# Designing a nanobody against a PadR family regulator

The target is a PadR family transcriptional regulator from Eubacteriales.

Target sequence: MYAIYLVLLGIKIIERGIMANQSINQFKKGILPMLILQIISDEKDYGYNIVNRFNARCVAGMDIKEGTLYPILHRLEEDGAIASEWVMTSENGKPKKFYKITEEGKLLLEEQWNCWMQIEGMVRDFEKKHISD

Starting nanobody, numbered sequentially rather than by an antibody scheme: QVQLQESGGGLVQPGGSLRLSCAASGRISSNSFMSWFRQAPGKEREFVATAEVATGDTFYADSVQGRFTVSRDNAKNTVYLQMNSLKPEDTAVYYCAIEDAYGGRYDDDYWGQGTQVTVSS

Co-folded model of the target and the binder:
């Protein structure tokens, strides 16, 4: 009896963790390009290190991999928000493709933060009405 | 997971041309770089050229800029290195590599066995 209870309790905990991760992924998709653009604005970098810098600051369940990052970088570059450059670290080393923010990217980033602040304010207003009931 | 096979090496006179091919078996991520490296006897392996799969962007070592051209045939999963105006110092074993989008870890890279290029008068 106790062993079965412990197994069922463990399954329930895992299910709650899975559902929380799915919710975070939905919201992450909407804000991830802005956060990546901010990281690049703070300092230009290459893909591996951009991933590390993002993951060092993210909440649990928002970790990214380079497979998620590169489509975002390519879209940002296509839109002119970032530009790439090749950097050799040594004569015999392999080159790294660095990304830096453009002047257009700085304007976009400011606009995106302004829009986010408006959305955050709206969400907080809805939360207040929900809780007051 | 991915296997690479180089071909097209050989003996050529200074000023001549060769085209190397590298066929990849298996699935190549669009977030990969397909690159050429070379190693001369008694020297460390050095970068030659790269092509980004997703964008077609290319980059060359200074020593080959303007003489070598990297290109891809997406339909055949093949990367090419067109080598023109060859010099004796281009003599080396040429290696094809696929570097994943992570860009920083050798243990995630795939390498071919190499093909010999000899430039001799």
């Amino acid at each position: 009896m106790y062993a079965i209870y412990l197994v069922l309790l463990g399954i329930k905990i895992i299910e709650r963790g899975i559902m929380a991760n799915q919710s975070i992924n939905q919201f992450k998709k909407g804000i991830l390009p802005m956060l990546i653009l901010q990281i690049i604005s703070d300092e230009k970098d290459y893909g591996y290190n951009i991933v590390n810098r993002f993951n060092a600051r993210c909440v649990a369940g928002m970790d990214i991999k380079e497979g998620t990052l590169y489509p975002i970088l390519h879209r940002l570059e296509e839109d002119g928000a970032i530009a790439s450059e090749w950097v050799m670290t040594s004569e015999n080393g392999k080159p790294k493709k660095f990304y830096k923010i453009t002047e257009e990217g700085k304007l976009l980033l400011e606009e995106q933060w302004n829009c986010w602040m408006q959305i955050e304010g709206m969400v907080r207003d809805f939360e207040k009405k929900h809780i007051s009931d | 997971q991915v296997q690479l096979q180089e071909s097209g090496g050989g003996l050529v006179q200074p000023g001549g041309s060769l085209r190397l091919s590298c066929a990849a078996s298996g699935r190549i991520s669009s977030n990969s770089f397909m690159s050429w490296f070379r190693q001369a006897p008694g020297k460390e392996r050095e970068f030659v050229a790269t092509a980004e799969v997703a964008t077609g962007d290319t980059f060359y070592a200074d020593s080959v800029q303007g003489r070598f051209t990297v290109s891809r045939d997406n339909a055949k999963n093949t990367v090419y290195l067109q080598m023109n105006s060859l010099k004796p110092e281009d003599t080396a074993v040429y290696y094809c590599a696929i570097e994943d989008a992570y860009g920083g870890r050798y243990d995630d890279d795939y390498w071919g066995q190499g093909t010999q290029v000899t430039v001799s008068s």

All structures and outcomes here are computed predictions about the interface, not measurements.

## Candidate 1

Q: In the starting binder, our reference, D57 hydrogen-bonds to target W86 and forms a salt bridge with target K97, E99 pairs with target K94, and A101 touches target Y70. Do D to T at position 57, E to L at 99 and A to S at 101 make binding less effective?

A: Yes, predicted binding is weaker, so the reference stands. L99 still touches target K94 and binder R105 gains contact with target Y48, but T57 and S101 only graze the surface. Losing both salt bridges probably hurts.

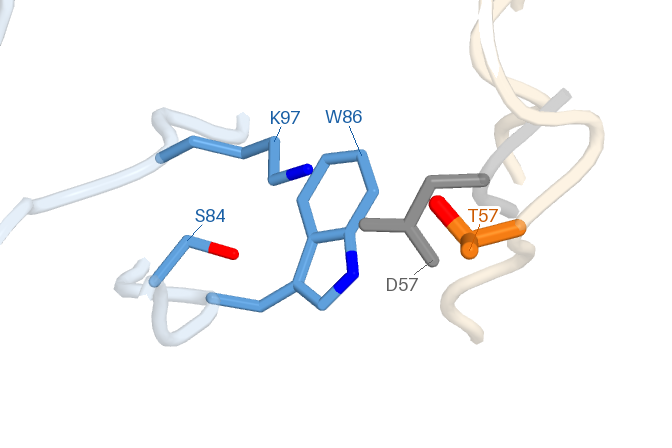
D to T at position 57 (old side chain gray, new orange), with target S84, W86 and K97 in blue. In every panel, a dashed line is a polar contact in that particular model; the description keeps to bonds found in a majority of the models.

## Candidate 2

Q: Binder E52, E99 and A101 meet target K97, K94 and Y70, respectively. Do E to D at position 52, E to R at 99 and A to F at 101 enhance affinity over the reference?

A: No, predicted affinity is greatly diminished, and no reliable binding mode emerges. Repulsion between R99 and target K94 may contribute.

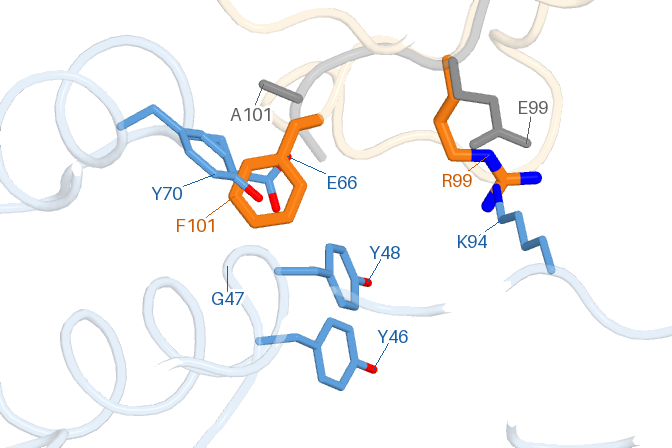
A to F at position 101 and E to R at 99, overlaid on the reference pose near target Y48, Y70 and K94.

## Candidate 3

Q: Binder D57 holds target W86 and K97, while Y102 rests against target E66. Can I order D to G at position 57 with Y to T at 102 without risking binding?

A: No, predicted binding drops. T102 touches target Y48 and E66, but G57 makes no lasting contact, suggesting that the aspartate is missed.

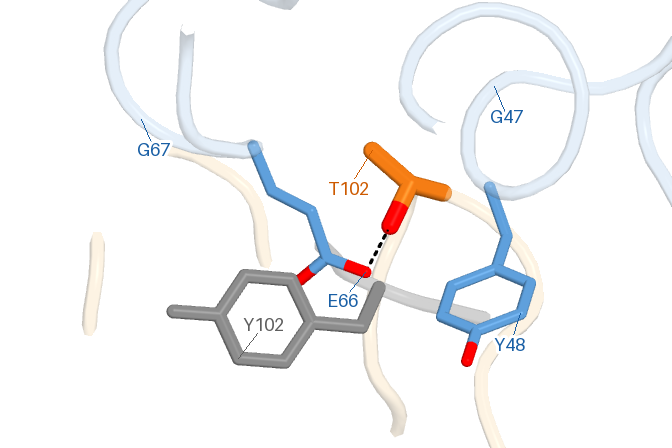
Y to T at position 102, near target Y48 and E66.

## Candidate 4

Q: Binder T55 touches target H74, and D109 pairs with target K94. How do T to D at position 55 and D to Y at 109 change affinity?

A: They are expected to lower it sharply. The binder's placement becomes uncertain, perhaps partly because tyrosine cannot form the salt bridge.

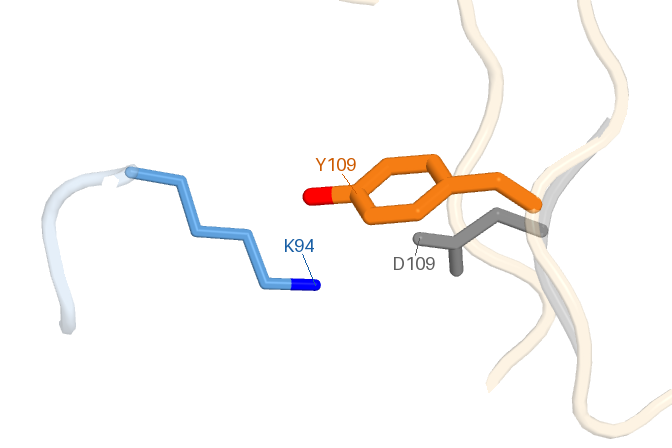
D to Y at position 109, overlaid on the reference pose beside target K94.

## Candidate 5

Q: Binder F33 lies against target W86 and K97, and D109 against target K94. Does F to Y at position 33 with D to Y at 109 gain or lose affinity?

A: It loses predicted affinity. Y33 retains only target W86, Y109 disengages, and binder A101 leaves target Y70. Target K94 gains a hydrogen bond with the backbone of binder Y106, which apparently cannot replace its lost salt bridges to binder positions 99 and 109.

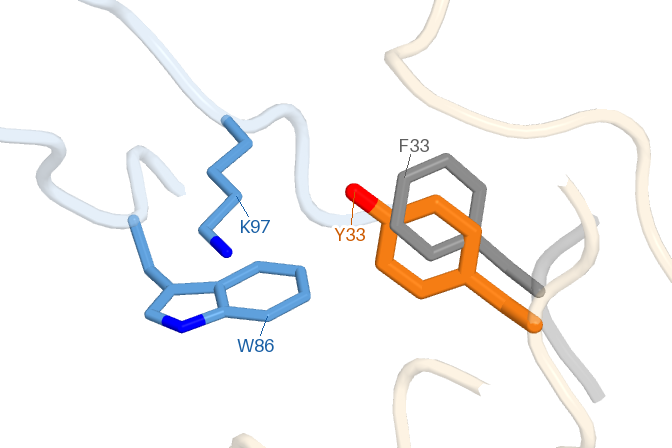
F to Y at position 33, beside target W86 and K97.

## Candidate 6

Q: Binder F33 and E52 both meet target K97, and Y102 meets target E66. What is the outcome of F to Y at position 33, E to D at 52 and Y to D at 102?

A: A large predicted reduction in binding, with no dependable pose. The shorter D52 may struggle to reach target K97, and D102 may repel target E66.

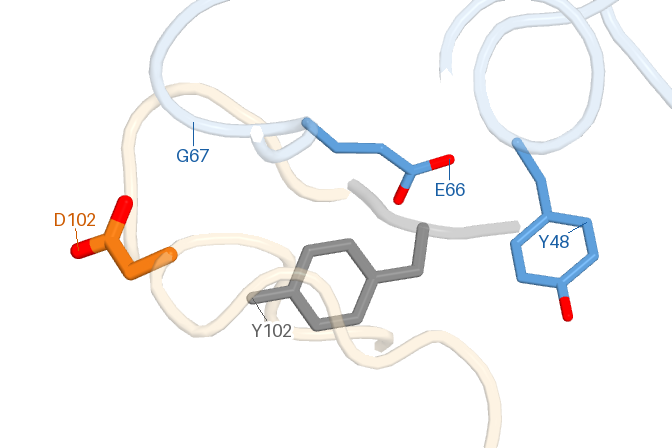
Y to D at position 102, overlaid on the reference pose near target Y48 and E66.

## Candidate 7

Q: Binder N31 touches target Y70, A54 grazes target H74, and F59 covers target W86, M88 and P95. Do N to K at position 31, A to Y at 54 and F to V at 59 make binding less effective?

A: Yes, far less in the prediction, which finds no convincing complex. Valine may be too small for that hydrophobic patch.

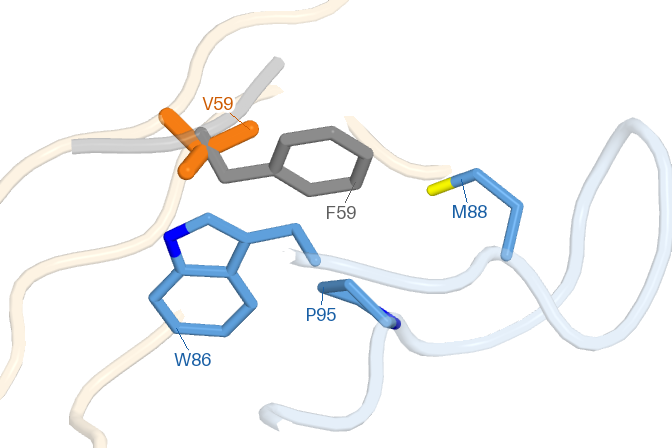
F to V at position 59, beside target W86, M88 and P95.

## Candidate 8

Q: Binder N31 and T50 touch target Y70 and W86, respectively, while G104 has no regular partner. Do N to V at position 31, T to R at 50 and G to R at 104 enhance affinity?

A: No, computed affinity falls steeply, leaving the pose unresolved. R50 may crowd target W86 and add positive charge to a lysine-rich surface.

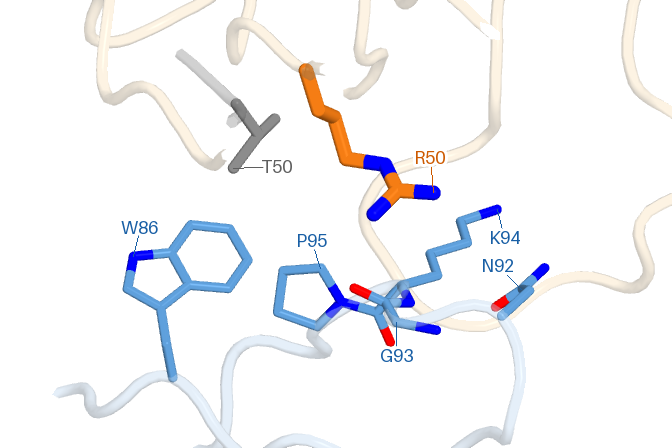
T to R at position 50, near target W86, K94 and P95.

## Candidate 9

Q: Binder D57 and E99 pair with target K97 and K94, respectively. Can I safely order D to E at position 57 with E to P at 99?

A: No, binding is predicted to drop severely, with no trustworthy pose. Proline removes a charge and may distort CDR3, while the longer E57 may fit poorly.

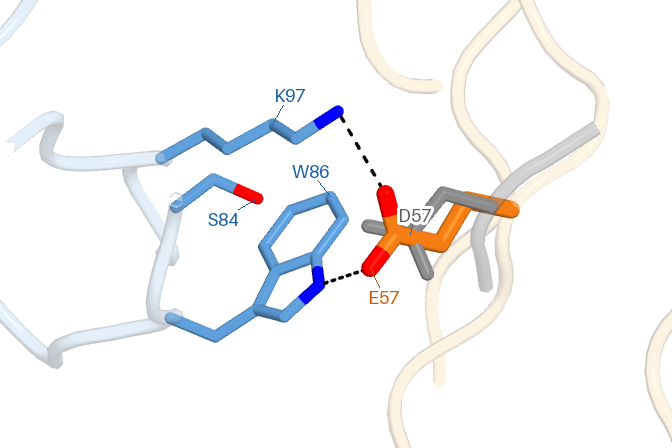
D to E at position 57, near target W86 and K97.

## Candidate 10

Q: Binder N31 rests on target Y70, and D107 makes no stable contact. How do N to T at position 31 and D to N at 107 change affinity?

A: Predicted affinity is about the same, so neither substitution is kept. T31 still touches target Y70 and N107 stays unengaged, which probably explains the tolerance.

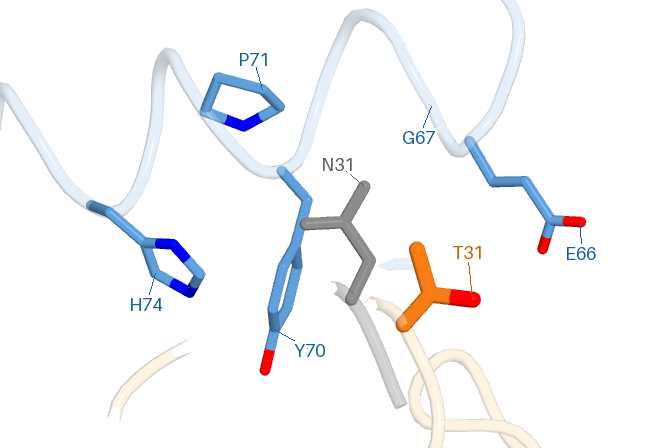
N to T at position 31, near target E66, G67 and Y70.

## Candidate 11

Q: Binder F33 contacts target W86 and K97, while R105 brushes target Y48. Does F to Y at position 33 with R to I at 105 gain or lose affinity?

A: It loses heavily in the model, with no reliable contacts to explain why. Y33 recurs in weaker candidates, so its hydroxyl may fit badly, though it never appears alone.

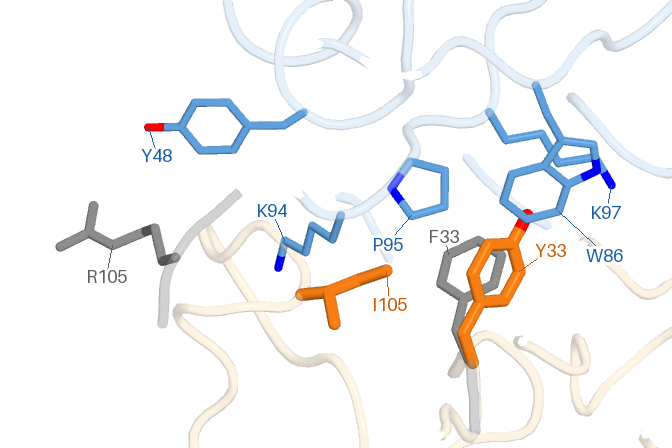
F to Y at position 33 and R to I at 105, overlaid on the reference pose near target Y48, W86 and K97.

## Candidate 12

Q: Binder A54 skims target H74, and D57 engages target W86 and K97. What follows from A to N at position 54 with D to T at 57?

A: A large reduction in predicted binding, with no settled pose. Removing the charge at binder position 57 is again a plausible cause.

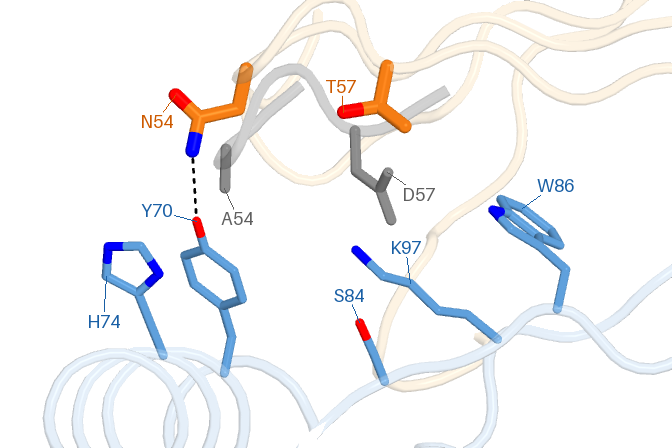
D to T at position 57 and A to N at 54, near target H74, W86 and K97.

## Candidate 13

Q: Binder N31 meets target Y70, and F59 spans target W86, M88 and P95. Do N to S at position 31 and F to L at 59 make binding less effective?

A: Yes, modelled binding weakens. S31 keeps target Y70, but L59 misses target M88 and binder E99 loses its salt bridge. Either loss could matter.

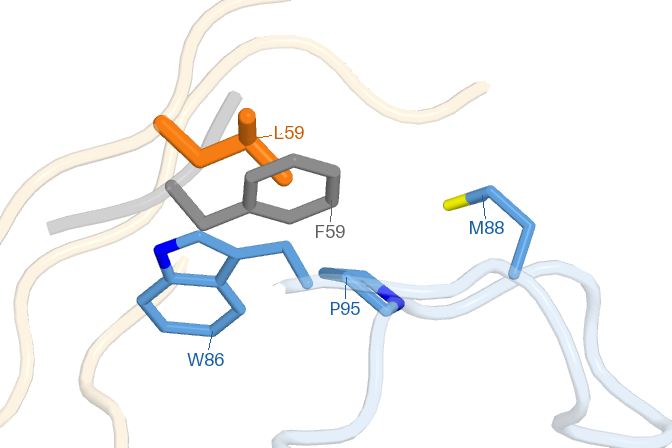
F to L at position 59, beside target W86, M88 and P95.

## Candidate 14

Q: Binder E99 pairs with target K94, and Y102 leans on target E66. Do E to Y at position 99 and Y to G at 102 enhance affinity?

A: Yes, predicted affinity is enhanced, and this becomes the reference. Y99 lies against target K94 and hydrogen-bonds to the backbone of target P95. The G102 backbone hydrogen-bonds to target Y70 and the backbone of target Y48. Glycine may let CDR3 settle closer, though neither substitution is tested alone.

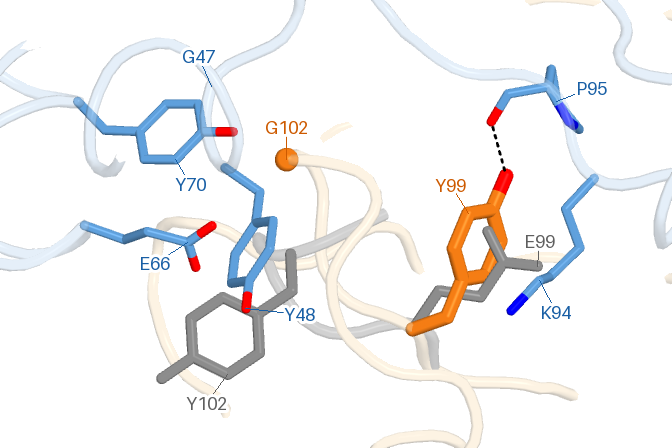
Y to G at position 102 and E to Y at 99 near target Y48, Y70, K94 and P95, with the earlier binder overlaid on this candidate's pose.

## Candidate 15

Q: Binder F59 covers target W86, M88 and P95, and Y99 bonds to that proline's backbone. Can I order F to Y at position 59 with Y to F at 99 without worry?

A: No, binding is expected to drop. Y59 loses target P95, while F99 touches target K94 and P95 but lacks the hydrogen-bonding hydroxyl. Extra packing by binder F33, T50 and E52 apparently does not compensate.

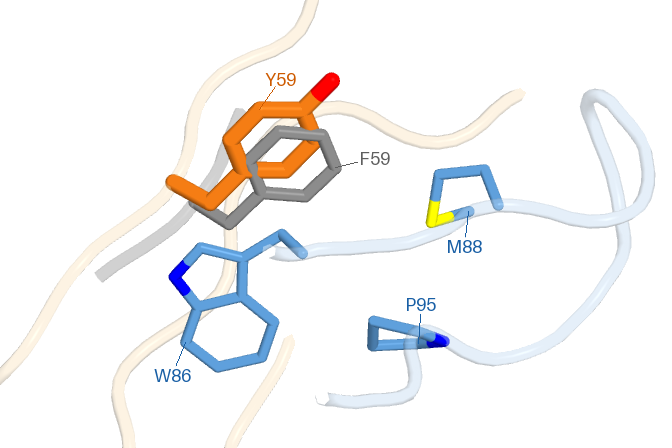
F to Y at position 59, beside target W86, M88 and P95.

## Candidate 16

Q: Binder E52 now bonds to target H74 as well as K97, and F59 sits on the target's W86 patch. How do E to T at position 52 and F to W at 59 change affinity?

A: They lower predicted affinity greatly, and no clear pose remains. Threonine cannot make the salt bridge, and tryptophan may be too bulky.

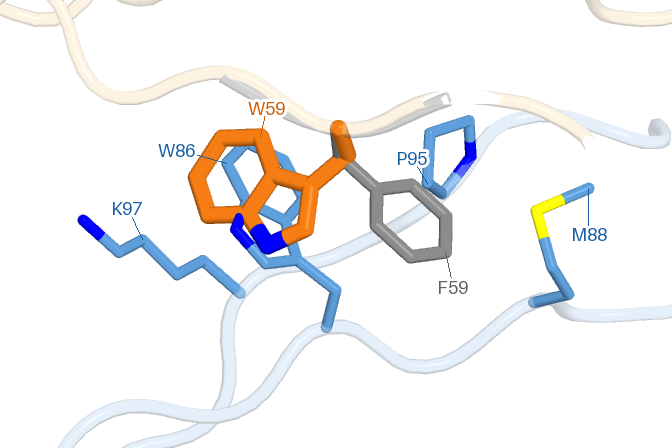
F to W at position 59, overlaid on the reference pose near target W86, M88 and P95.

## Candidate 17

Q: Binder N31 hydrogen-bonds to target E66 and, like A101, touches target Y70, while D57 holds target W86 and K97. Does combining N to E at position 31, D to S at 57 and A to F at 101 gain or lose affinity?

A: It loses much of its predicted affinity and cannot be placed reliably. E31 may repel target E66, and S57 gives up a salt bridge.

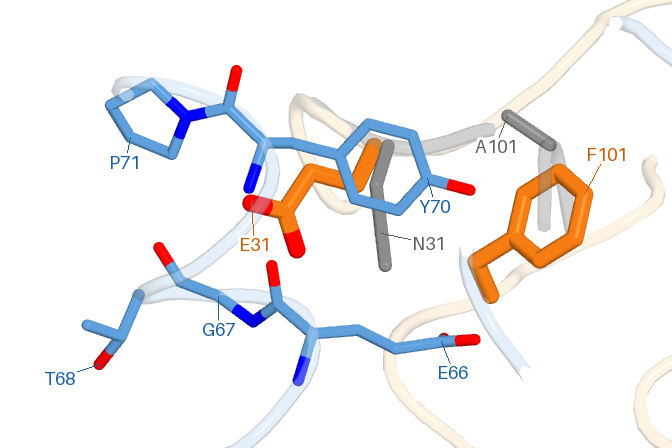
A to F at position 101 and N to E at 31, overlaid on the reference pose near target E66 and Y70.

## Candidate 18

Q: Binder N31 contacts target E66 and Y70, F33 contacts target W86 and K97, and D100 sits near the like-charged target E66. What is the outcome of N to Y at position 31, F to L at 33 and D to E at 100?

A: An improvement in predicted binding, and all three are kept. Y31 spreads over target E66, G67 and Y70, L33 retains target W86, and binder A101 gains a backbone-to-backbone hydrogen bond with target K97. The broader packing and new bond may explain the gain, although E100 remains near target E66 and binder D57 now approaches another acid, target E77.

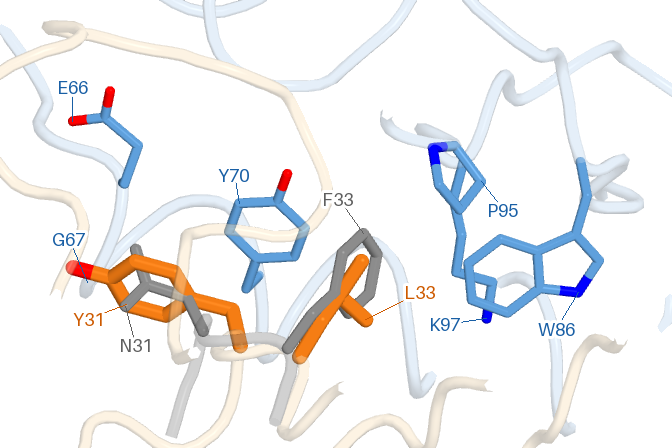
N to Y at position 31 and F to L at 33, near target E66, Y70, W86 and K97.

## What this target wants

The best design is candidate 18, carrying Y31, L33, Y99, E100 and G102. It is predicted to bind far better than the start, with moderate confidence in the modelled interface.

Final sequence: QVQLQESGGGLVQPGGSLRLSCAASGRISSYSLMSWFRQAPGKEREFVATAEVATGDTFYADSVQGRFTVSRDNAKNTVYLQMNSLKPEDTAVYYCAIYEAGGGRYDDDYWGQGTQVTVSS

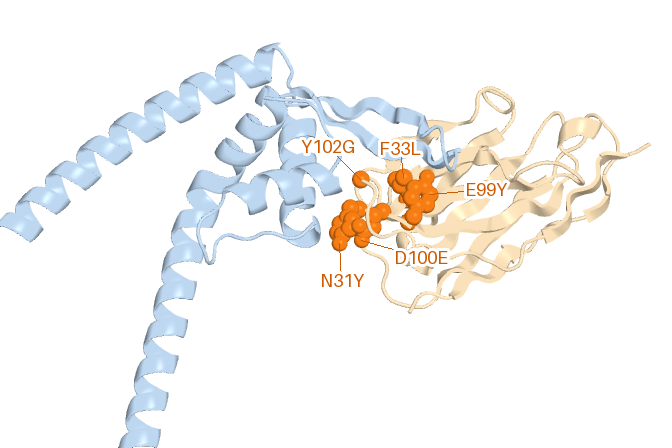
The final complex, with the target pale blue, the binder pale orange and substituted side chains as orange spheres.

The predictions favor acids facing the target's lysines: binder E52 and D57 for K97, and binder D109 for K94. They also favor covering target W86, M88 and P95 with binder L33, F47, T50 and F59.

Around target Y48 and Y70, they favor a broad ring at binder position 31 and small residues at 101 and 102 that offer backbone hydrogen bonds. At binder position 99, a tyrosine that reaches the target's backbone can replace the acid, at least alongside G102.

The predictions discourage altering the binder's acids at 52, 57 and 109, replacing F59, or placing tyrosine at 33 or phenylalanine at 101. Because every candidate combines substitutions, each of these preferences remains an inference.